Q: The target is the SMC-Scp complex subunit ScpB from a TACK group archaeon, with this sequence: MSSWERAKRLLEALLFASSRAVDEGTIERVCGLRGEEIGEAVREINEELAGHPFIVEALDGKYLMKLKREYEIAVSSFFESKLLSKAELRTLAVIAANEPLDISSLVAYRGGASRRHLRKLRSLGLISVSREGRRKVLRTTAKFKSMFSIESGGEIVEPGDGGSGDKT

The 63-residue minibinder starts as: MSEEEKKEELKKEFQKLFSEYFRKLKKLAKNGKKSGKTKEEIEELIEILAELAKEFQEKFLNR

Backbone model:
Amino acid sequence: MSSWERAKRLLEALLFASSRAVDEGTIERVCGLRGEEIGEAVREINEELAGHPFIVEALDGKYLMKLKREYEIAVSSFFESKLLSKAELRTLAVIAANEPLDISSLVAYRGGASRRHLRKLRSLGLISVSREGRRKVLRTTAKFKSMFSIESGGEIVEPGDGGSGDKT
Amino acid sequence: MSEEEKKEELKKEFQKLFSEYFRKLKKLAKNGKKSGKTKEEIEELIEILAELAKEFQEKFLNR
């Protein structure tokens, strides 16, 4: 494999692995491609991707691999239902930092929109709601802790132990 | 090093960084009233954690 082909494959891998647009400085550092070489490599990658659902887009000196529009439309609702928005992640972080947290306190901190966030976070198995006396209380689940390798007090719970809550 | 090994190492680095910020947030949230720390510091850490979590899910959970 030529050095050009190796650099092109590395660029493709970098863009595939990145969920954000990648600037030219990073591409130069990782792939060894200079500015005009980056444009040439991207054109060749897109030609190779012509029969595939992916495309590399360039905007303002940054590059992003994404789905072509027709495939993006076809699958977007499925992926959006699994991915959390930044607002939803902020609500999750508030719960995680303050658990056990009653729902009225969450709404006071985050506003009424946080109630909609709770439905999605519960459906994904990331939080639980329990009744404790006369109030409803929010906690994060073992799935949340396993996903981010965290536990109460900042200690990491080993994945796969059924969320026993072992302290290290 | 294989590409799978590189991705797994990056994932562990993200998880480690997330855990460090999360621990800092929990400590600050627990002791904020006692130390006189401001709401702004707590919200800044929440924003950092939300940003890290979004990057993590985009890189490692969007399969």

Where do they meet?

A: Two binder helices lie against a largely helical site. Helix 1 meets the target's Ala96, Ala97 and the stretch from Met147 to Ile150. Helix 2 covers its Leu83, Leu84, Leu89 and Val94 and forms salt bridges with its Lys86 and Arg90. All structures and binding effects here are computed predictions, not measurements.

Q: Each round mutates the parent sequence, meaning the best binder so far. Where does Leu61→Val land relative to it?

A: On par, by prediction. Leu61, on helix 2, touches the target's Met147. The valine variant cannot be placed reliably, so the fate of that contact is uncertain. Leucine stays.

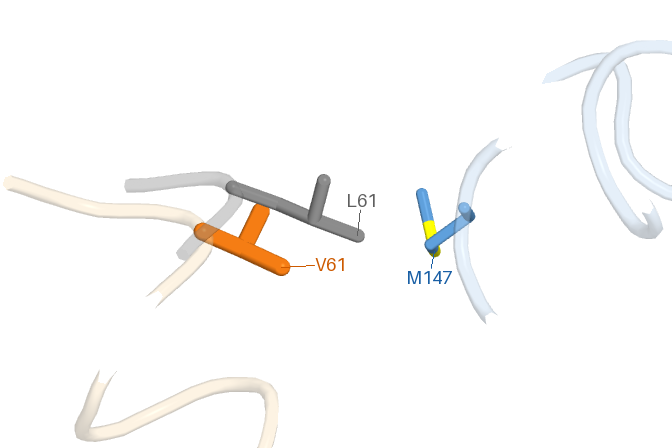
Leu61→Val beside Met147, with the old side chain gray, the new one orange and target residues blue, as in all the close-ups. The close-ups each come from a single predicted structure, whose polar contacts are dashed; the text counts only contacts that most of the models share.

Q: Does Lys54→Tyr make this a better binder?

A: Yes, in the prediction it does. Lys54, on helix 2, rests against the target's Leu89, while tyrosine reaches both Leu89 and Lys86. The ring plausibly offers more packing surface and removes a positive charge near a target lysine. The binder shifts and its Glu47 loses the salt bridge to Lys86, but Tyr54 is carried forward.

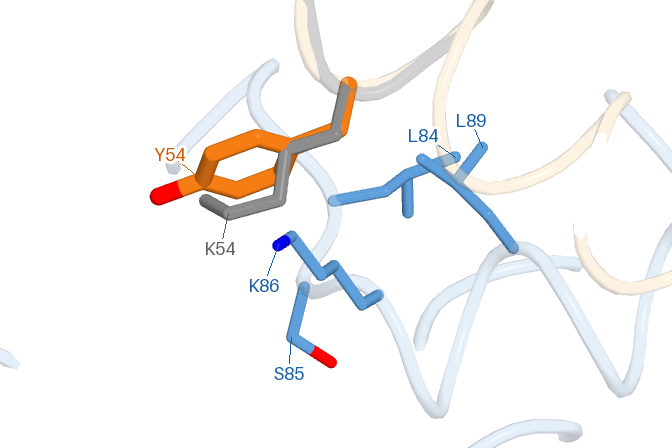
Lys54→Tyr near the target's Lys86 and Leu89, with the old binder laid onto the new pose.

Q: Would Lys27→Leu/Tyr54→Glu make the binder better?

A: Probably not; it looks worse. Lys27, on helix 1, has no lasting target contact, whereas Tyr54 lies against the target's Lys86 and Leu89. Losing the ring is the likelier cause, even though glutamate could complement Lys86. However, the two changes come together and the variant's pose is uncertain. Neither is kept.

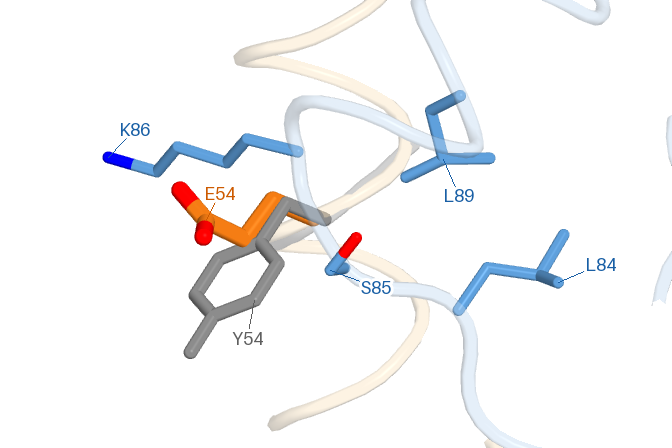
Tyr54→Glu near the target's Lys86 and Leu89, with the variant laid onto the parent's pose.

Q: Is binding lower or higher after Glu51→Asp?

A: Neither; predicted binding is essentially the same. Glu51, on helix 2, both touches the target's Lys86 and forms a salt bridge with it. The shorter aspartate keeps the bridge, suggesting that either acid can serve. The parent sequence is unchanged.

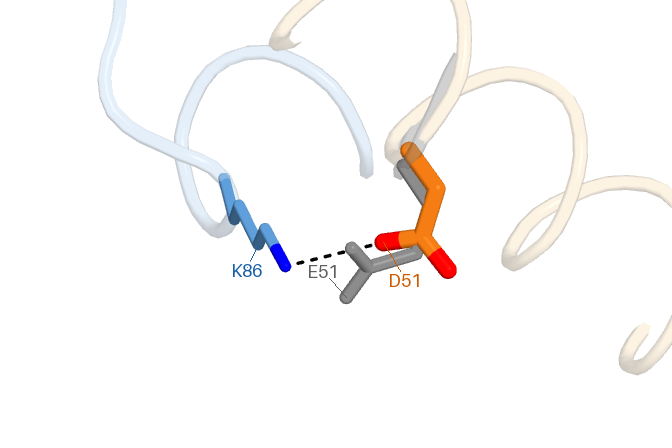
Glu51→Asp beside the target's Lys86.

Q: Does Ala29→Met hurt binding?

A: No, it is predicted to help. Ala29, on helix 1, touches the target's Ala97, while the longer methionine extends to Asn98 and Tyr109. The pose shifts, bringing the binder's Phe22 and Lys26 against Ala97 and its Glu43 into a salt bridge with the target's Arg110. Both the added reach and the new seating may contribute. Met29 is kept.

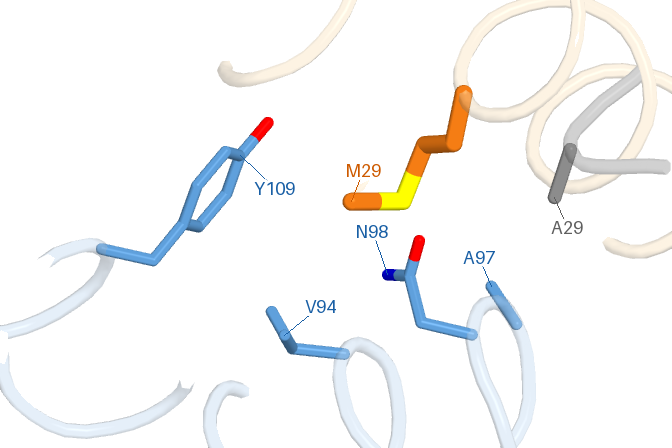
Ala29→Met among the target's Val94, Ala97, Asn98 and Tyr109.

Q: Claim: Tyr54→Leu/Gln57→Leu gives a better binder than the parent sequence. Agree or disagree?

A: Disagree; it is expected to bind worse. Leu54 retains the target's Leu89 but loses Lys86. Gln57, also on helix 2, touches the target's Leu83 and Leu84 and hydrogen-bonds to the Leu84 backbone; leucine trades all this for Leu89 and Phe148. As the binder moves, its Glu47 regains Lys86 and its Asn62 leaves Leu83. Either mutation could be responsible, and both are dropped.

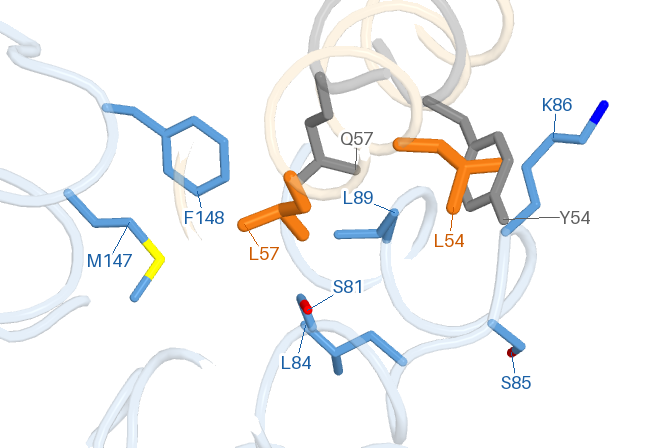
Tyr54→Leu/Gln57→Leu near the target's Leu84, Lys86, Leu89 and Phe148.

Q: Where does Phe22→Ala/Ile46→Met land relative to the parent sequence?

A: Far below it, as modelled. Phe22, on helix 1, covers the target's Ala96, Ala97 and Ile150, and Ile46, on helix 2, meets its Arg90 and Val94. No dependable pose emerges for the variant. Alanine would remove much nonpolar surface and methionine might fit differently, but their effects cannot be separated. The parent sequence stands.

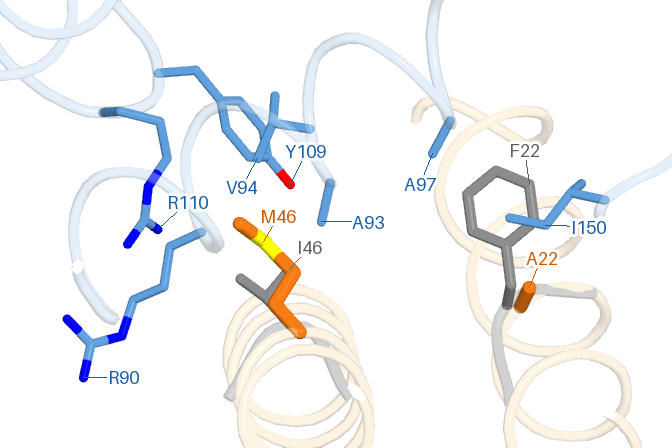
Phe22→Ala/Ile46→Met near the target's Arg90, Val94, Ala97 and Ile150, with the variant laid onto the parent's pose.

Q: Does Phe22→Leu/Glu51→Asp make this a better binder?

A: Yes, a far better one by prediction. Leu22 keeps the target's Ala96 and Ala97 but gives up Ile150. Asp51 forms a salt bridge with Lys86, which Glu51 only touches in this parent. The binder's Gln15 gains contact with Ile150 and a hydrogen bond to the Ser146 backbone, and its Phe18 reaches the target's Phe144.

Leucine may let helix 1 settle more snugly. Glu51→Asp alone makes no difference on an earlier parent, which points toward Leu22 without isolating it. Both are carried forward.

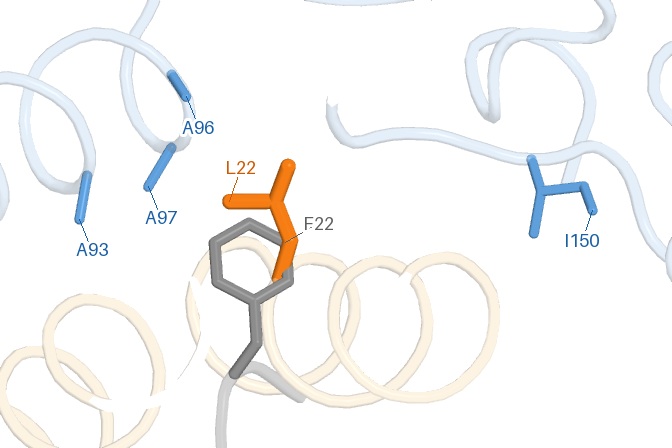
Phe22→Leu beside the target's Ala93, Ala96, Ala97 and Ile150.

Q: Would Leu22→Gly make the binder better?

A: Probably not; it looks far worse. Leucine covers the target's Ala96 and Ala97, while glycine holds no steady contact. These small alanines seem to need a substantial nonpolar partner, and glycine may also loosen the helix. Leu22 stays.

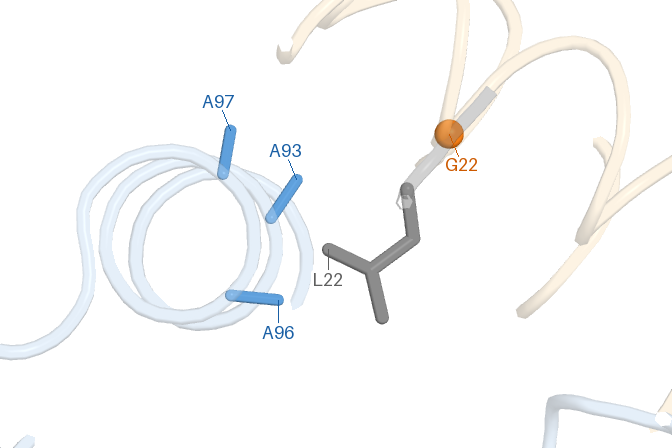
Leu22→Gly opposite the target's Ala93, Ala96 and Ala97.

Q: Is binding lower or higher after Phe14→Ile/Thr38→Asp/Gln57→Phe?

A: Higher, according to the prediction. Positions 14, on helix 1, and 38, on helix 2, have no persistent target contact before or after. Phe57 gives up glutamine's Leu83 contact and backbone hydrogen bond, but nestles among the target's Leu84, Leu89, Leu126 and Met147. Filling this hydrophobic pocket is a plausible explanation, though Phe57 is not tested alone.

Elsewhere, the binder's Gln15 leaves Ser146 and Ile150 and replaces its Ser19 as hydrogen-bond partner to the target's Ser149. Its Phe18 gains Ile150, and its Glu43 hydrogen-bonds to Tyr109. All three mutations are kept.

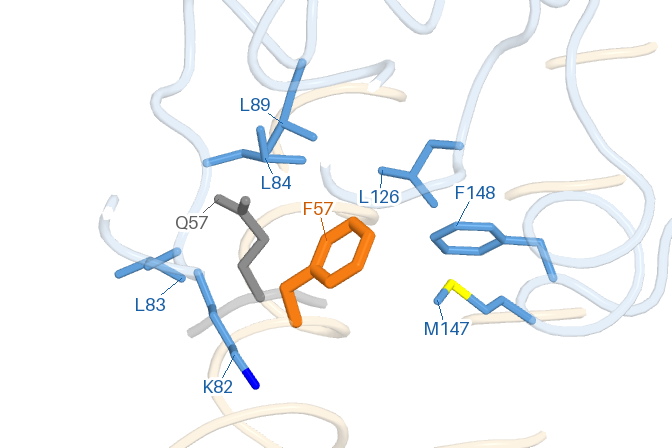
Gln57→Phe among the target's Leu84, Leu89, Leu126 and Met147.

Q: Does Lys26→Ile hurt binding?

A: Yes, it greatly hurts predicted binding. Lys26, on helix 1, lies against the target's Ala97, and with isoleucine the binder's placement becomes uncertain. A side chain branched close to the backbone may fit poorly where a flexible one lies comfortably, or the charge may matter. The contacts do not settle which. Lysine stays.

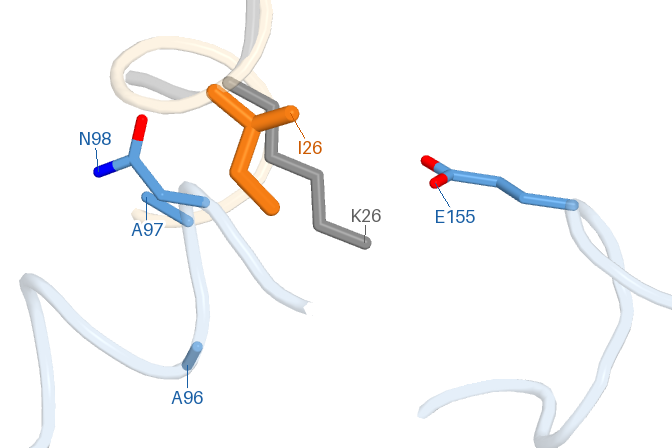
Lys26→Ile near the target's Ala96, Ala97, Asn98 and Glu155, with the variant laid onto the parent's pose.

Q: Claim: Lys26→Ile/Ile42→Leu/Tyr54→Leu gives a better binder than the parent sequence. Agree or disagree?

A: Disagree; it is computed to bind far worse, again without a trustworthy pose. In the parent, Lys26 meets the target's Ala97, Ile42 on helix 2 grazes Tyr109, and Tyr54 covers Lys86 and Leu89. Lys26→Ile alone gives a large predicted loss, so this says little about the other two. None is kept.

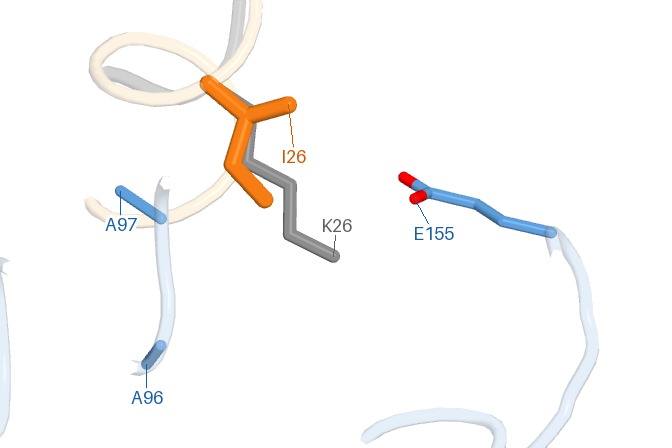
Lys26→Ile near the target's Ala96, Ala97 and Glu155, with the triple variant laid onto the parent's pose.

Q: Where does Ser19→Lys/Lys39→Glu/Ala53→Gly land relative to the parent sequence?

A: About level with it in the prediction. Ser19, on helix 1, only brushes the target's Phe148, while lysine touches Ser149 and Ile150 and hydrogen-bonds to the Ser149 backbone. On helix 2, position 39 has no regular contact either way, and Gly53 keeps little of alanine's packing against Leu89 and Phe148. The binder's Gln15 also loses contacts with Ser149, and its Glu43 the hydrogen bond to Tyr109. Gains and losses may cancel, and the parent sequence stands.

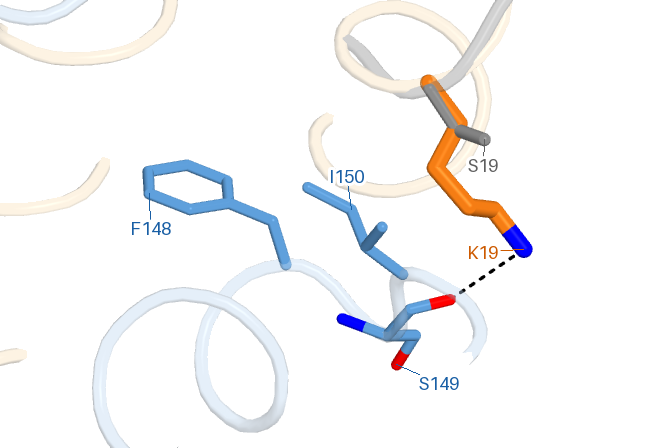
Ser19→Lys, from the triple variant, beside the target's Phe148, Ser149 and Ile150.

Q: Does Ser19→Lys alone make this a better binder?

A: No, it is predicted to be no different. Lysine again replaces serine's glancing contact with a hydrogen bond to the target's Ser149 backbone and packing against Ile150. But the binder's Gln15 stops packing against Ser149, and its Ala53 against Phe148, so contacts seem to be traded without net gain. Serine stays.

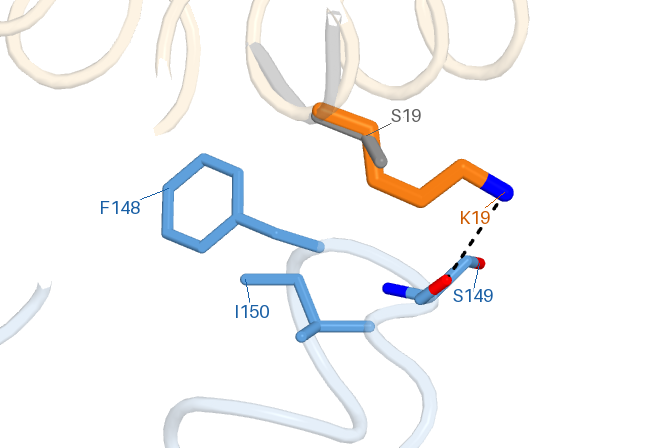
Ser19→Lys beside the target's Phe148, Ser149 and Ile150.

Q: Would Leu49→Ser make the binder better?

A: Probably not; it looks worse. Leu49, on helix 2, sits against the target's Ala93, which serine hardly reaches. The binder's Leu22 picks up Ala93 but loses Ala97. A small polar group probably leaves this nonpolar patch underfilled, so leucine is retained.

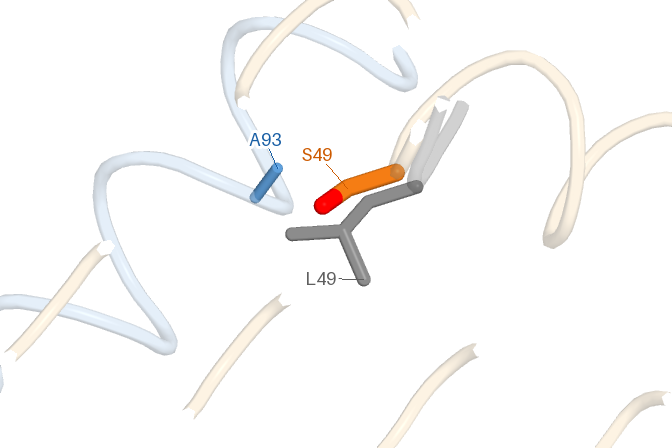
Leu49→Ser opposite the target's Ala93.

Q: Is binding lower or higher after Ala53→Gly alone?

A: Neither; it is modelled as essentially the same. Alanine's methyl group meets the target's Leu89 and Phe148, and glycine only skims them. That packing apparently adds little, perhaps because larger binder side chains cover the same residues. Alanine stays.

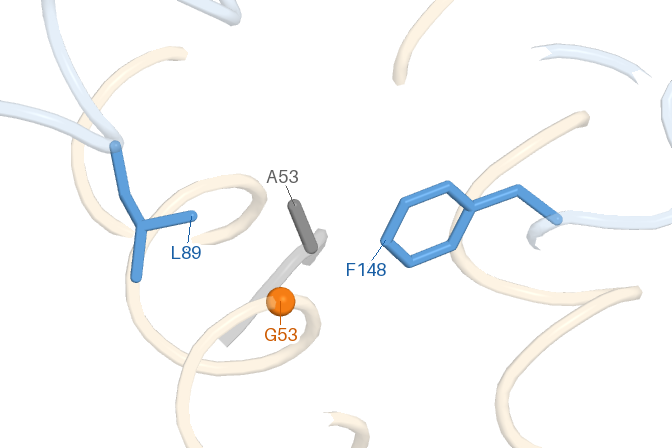
Ala53→Gly beside the target's Leu89 and Phe148.

Q: Does Phe60→Ile hurt binding?

A: No, predicted binding is essentially unchanged. Neither side chain at this helix 2 position stays in contact with the target, which fits the neutral result. Phenylalanine remains.

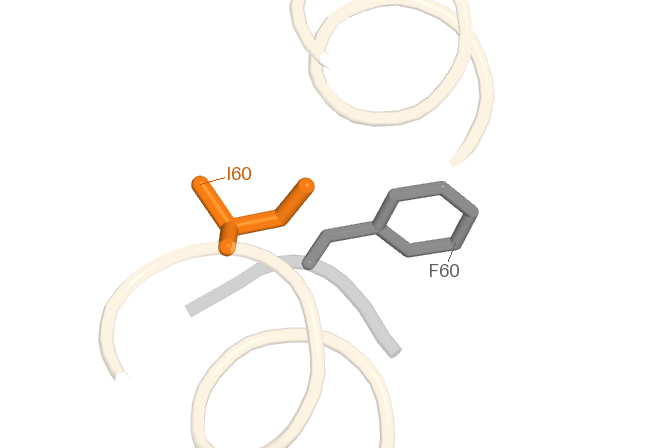
Phe60→Ile, with no target residue close enough to be drawn.

Q: Which design is best overall?

A: The one carrying Phe14→Ile/Phe22→Leu/Ala29→Met/Thr38→Asp/Glu51→Asp/Tyr54→Foo.

Its interface is modelled with confidence, and it is predicted to bind far better than the start. Its sequence is: MSEEEKKEELKKEIQKLFSEYLRKLKKLMKNGKKSGKDKEEIEELIEILADLAYEFFEKFLNR

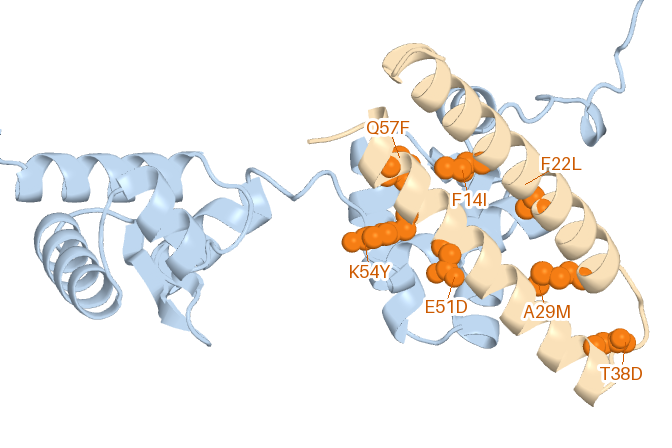
The whole final complex, with the target pale blue, the binder pale orange and side chains that differ from the start as orange spheres.

Q: What does this target want from a binder?

A: The predictions favor well-fitted nonpolar side chains along both helices. On helix 1, that means leucine at 22 over the target's Ala96 and Ala97, and methionine at 29 reaching Asn98 and Tyr109, with lysine retained at 26. On helix 2, they favor leucine at 49 over Ala93, tyrosine at 54 across Lys86 and Leu89, and phenylalanine at 57 in the pocket by Leu84, Leu126 and Met147. Support for Leu22 over phenylalanine, and for Phe57, comes from combined mutations.

The binder's Gln15 and Phe18 hold the region around the target's Phe148, though neither is varied. Its acidic Glu43, Glu47 and Asp51 pair with Arg110, Arg90 and Lys86, respectively. Binder positions 19, 53 and 60 tolerate the changes tried.

The predictions argue against glycine at 22, isoleucine at 26 and serine at 49. Less directly, they warn against alanine at 22 and against losing the ring at 54, since every variant with either change fares worse, though always alongside other mutations.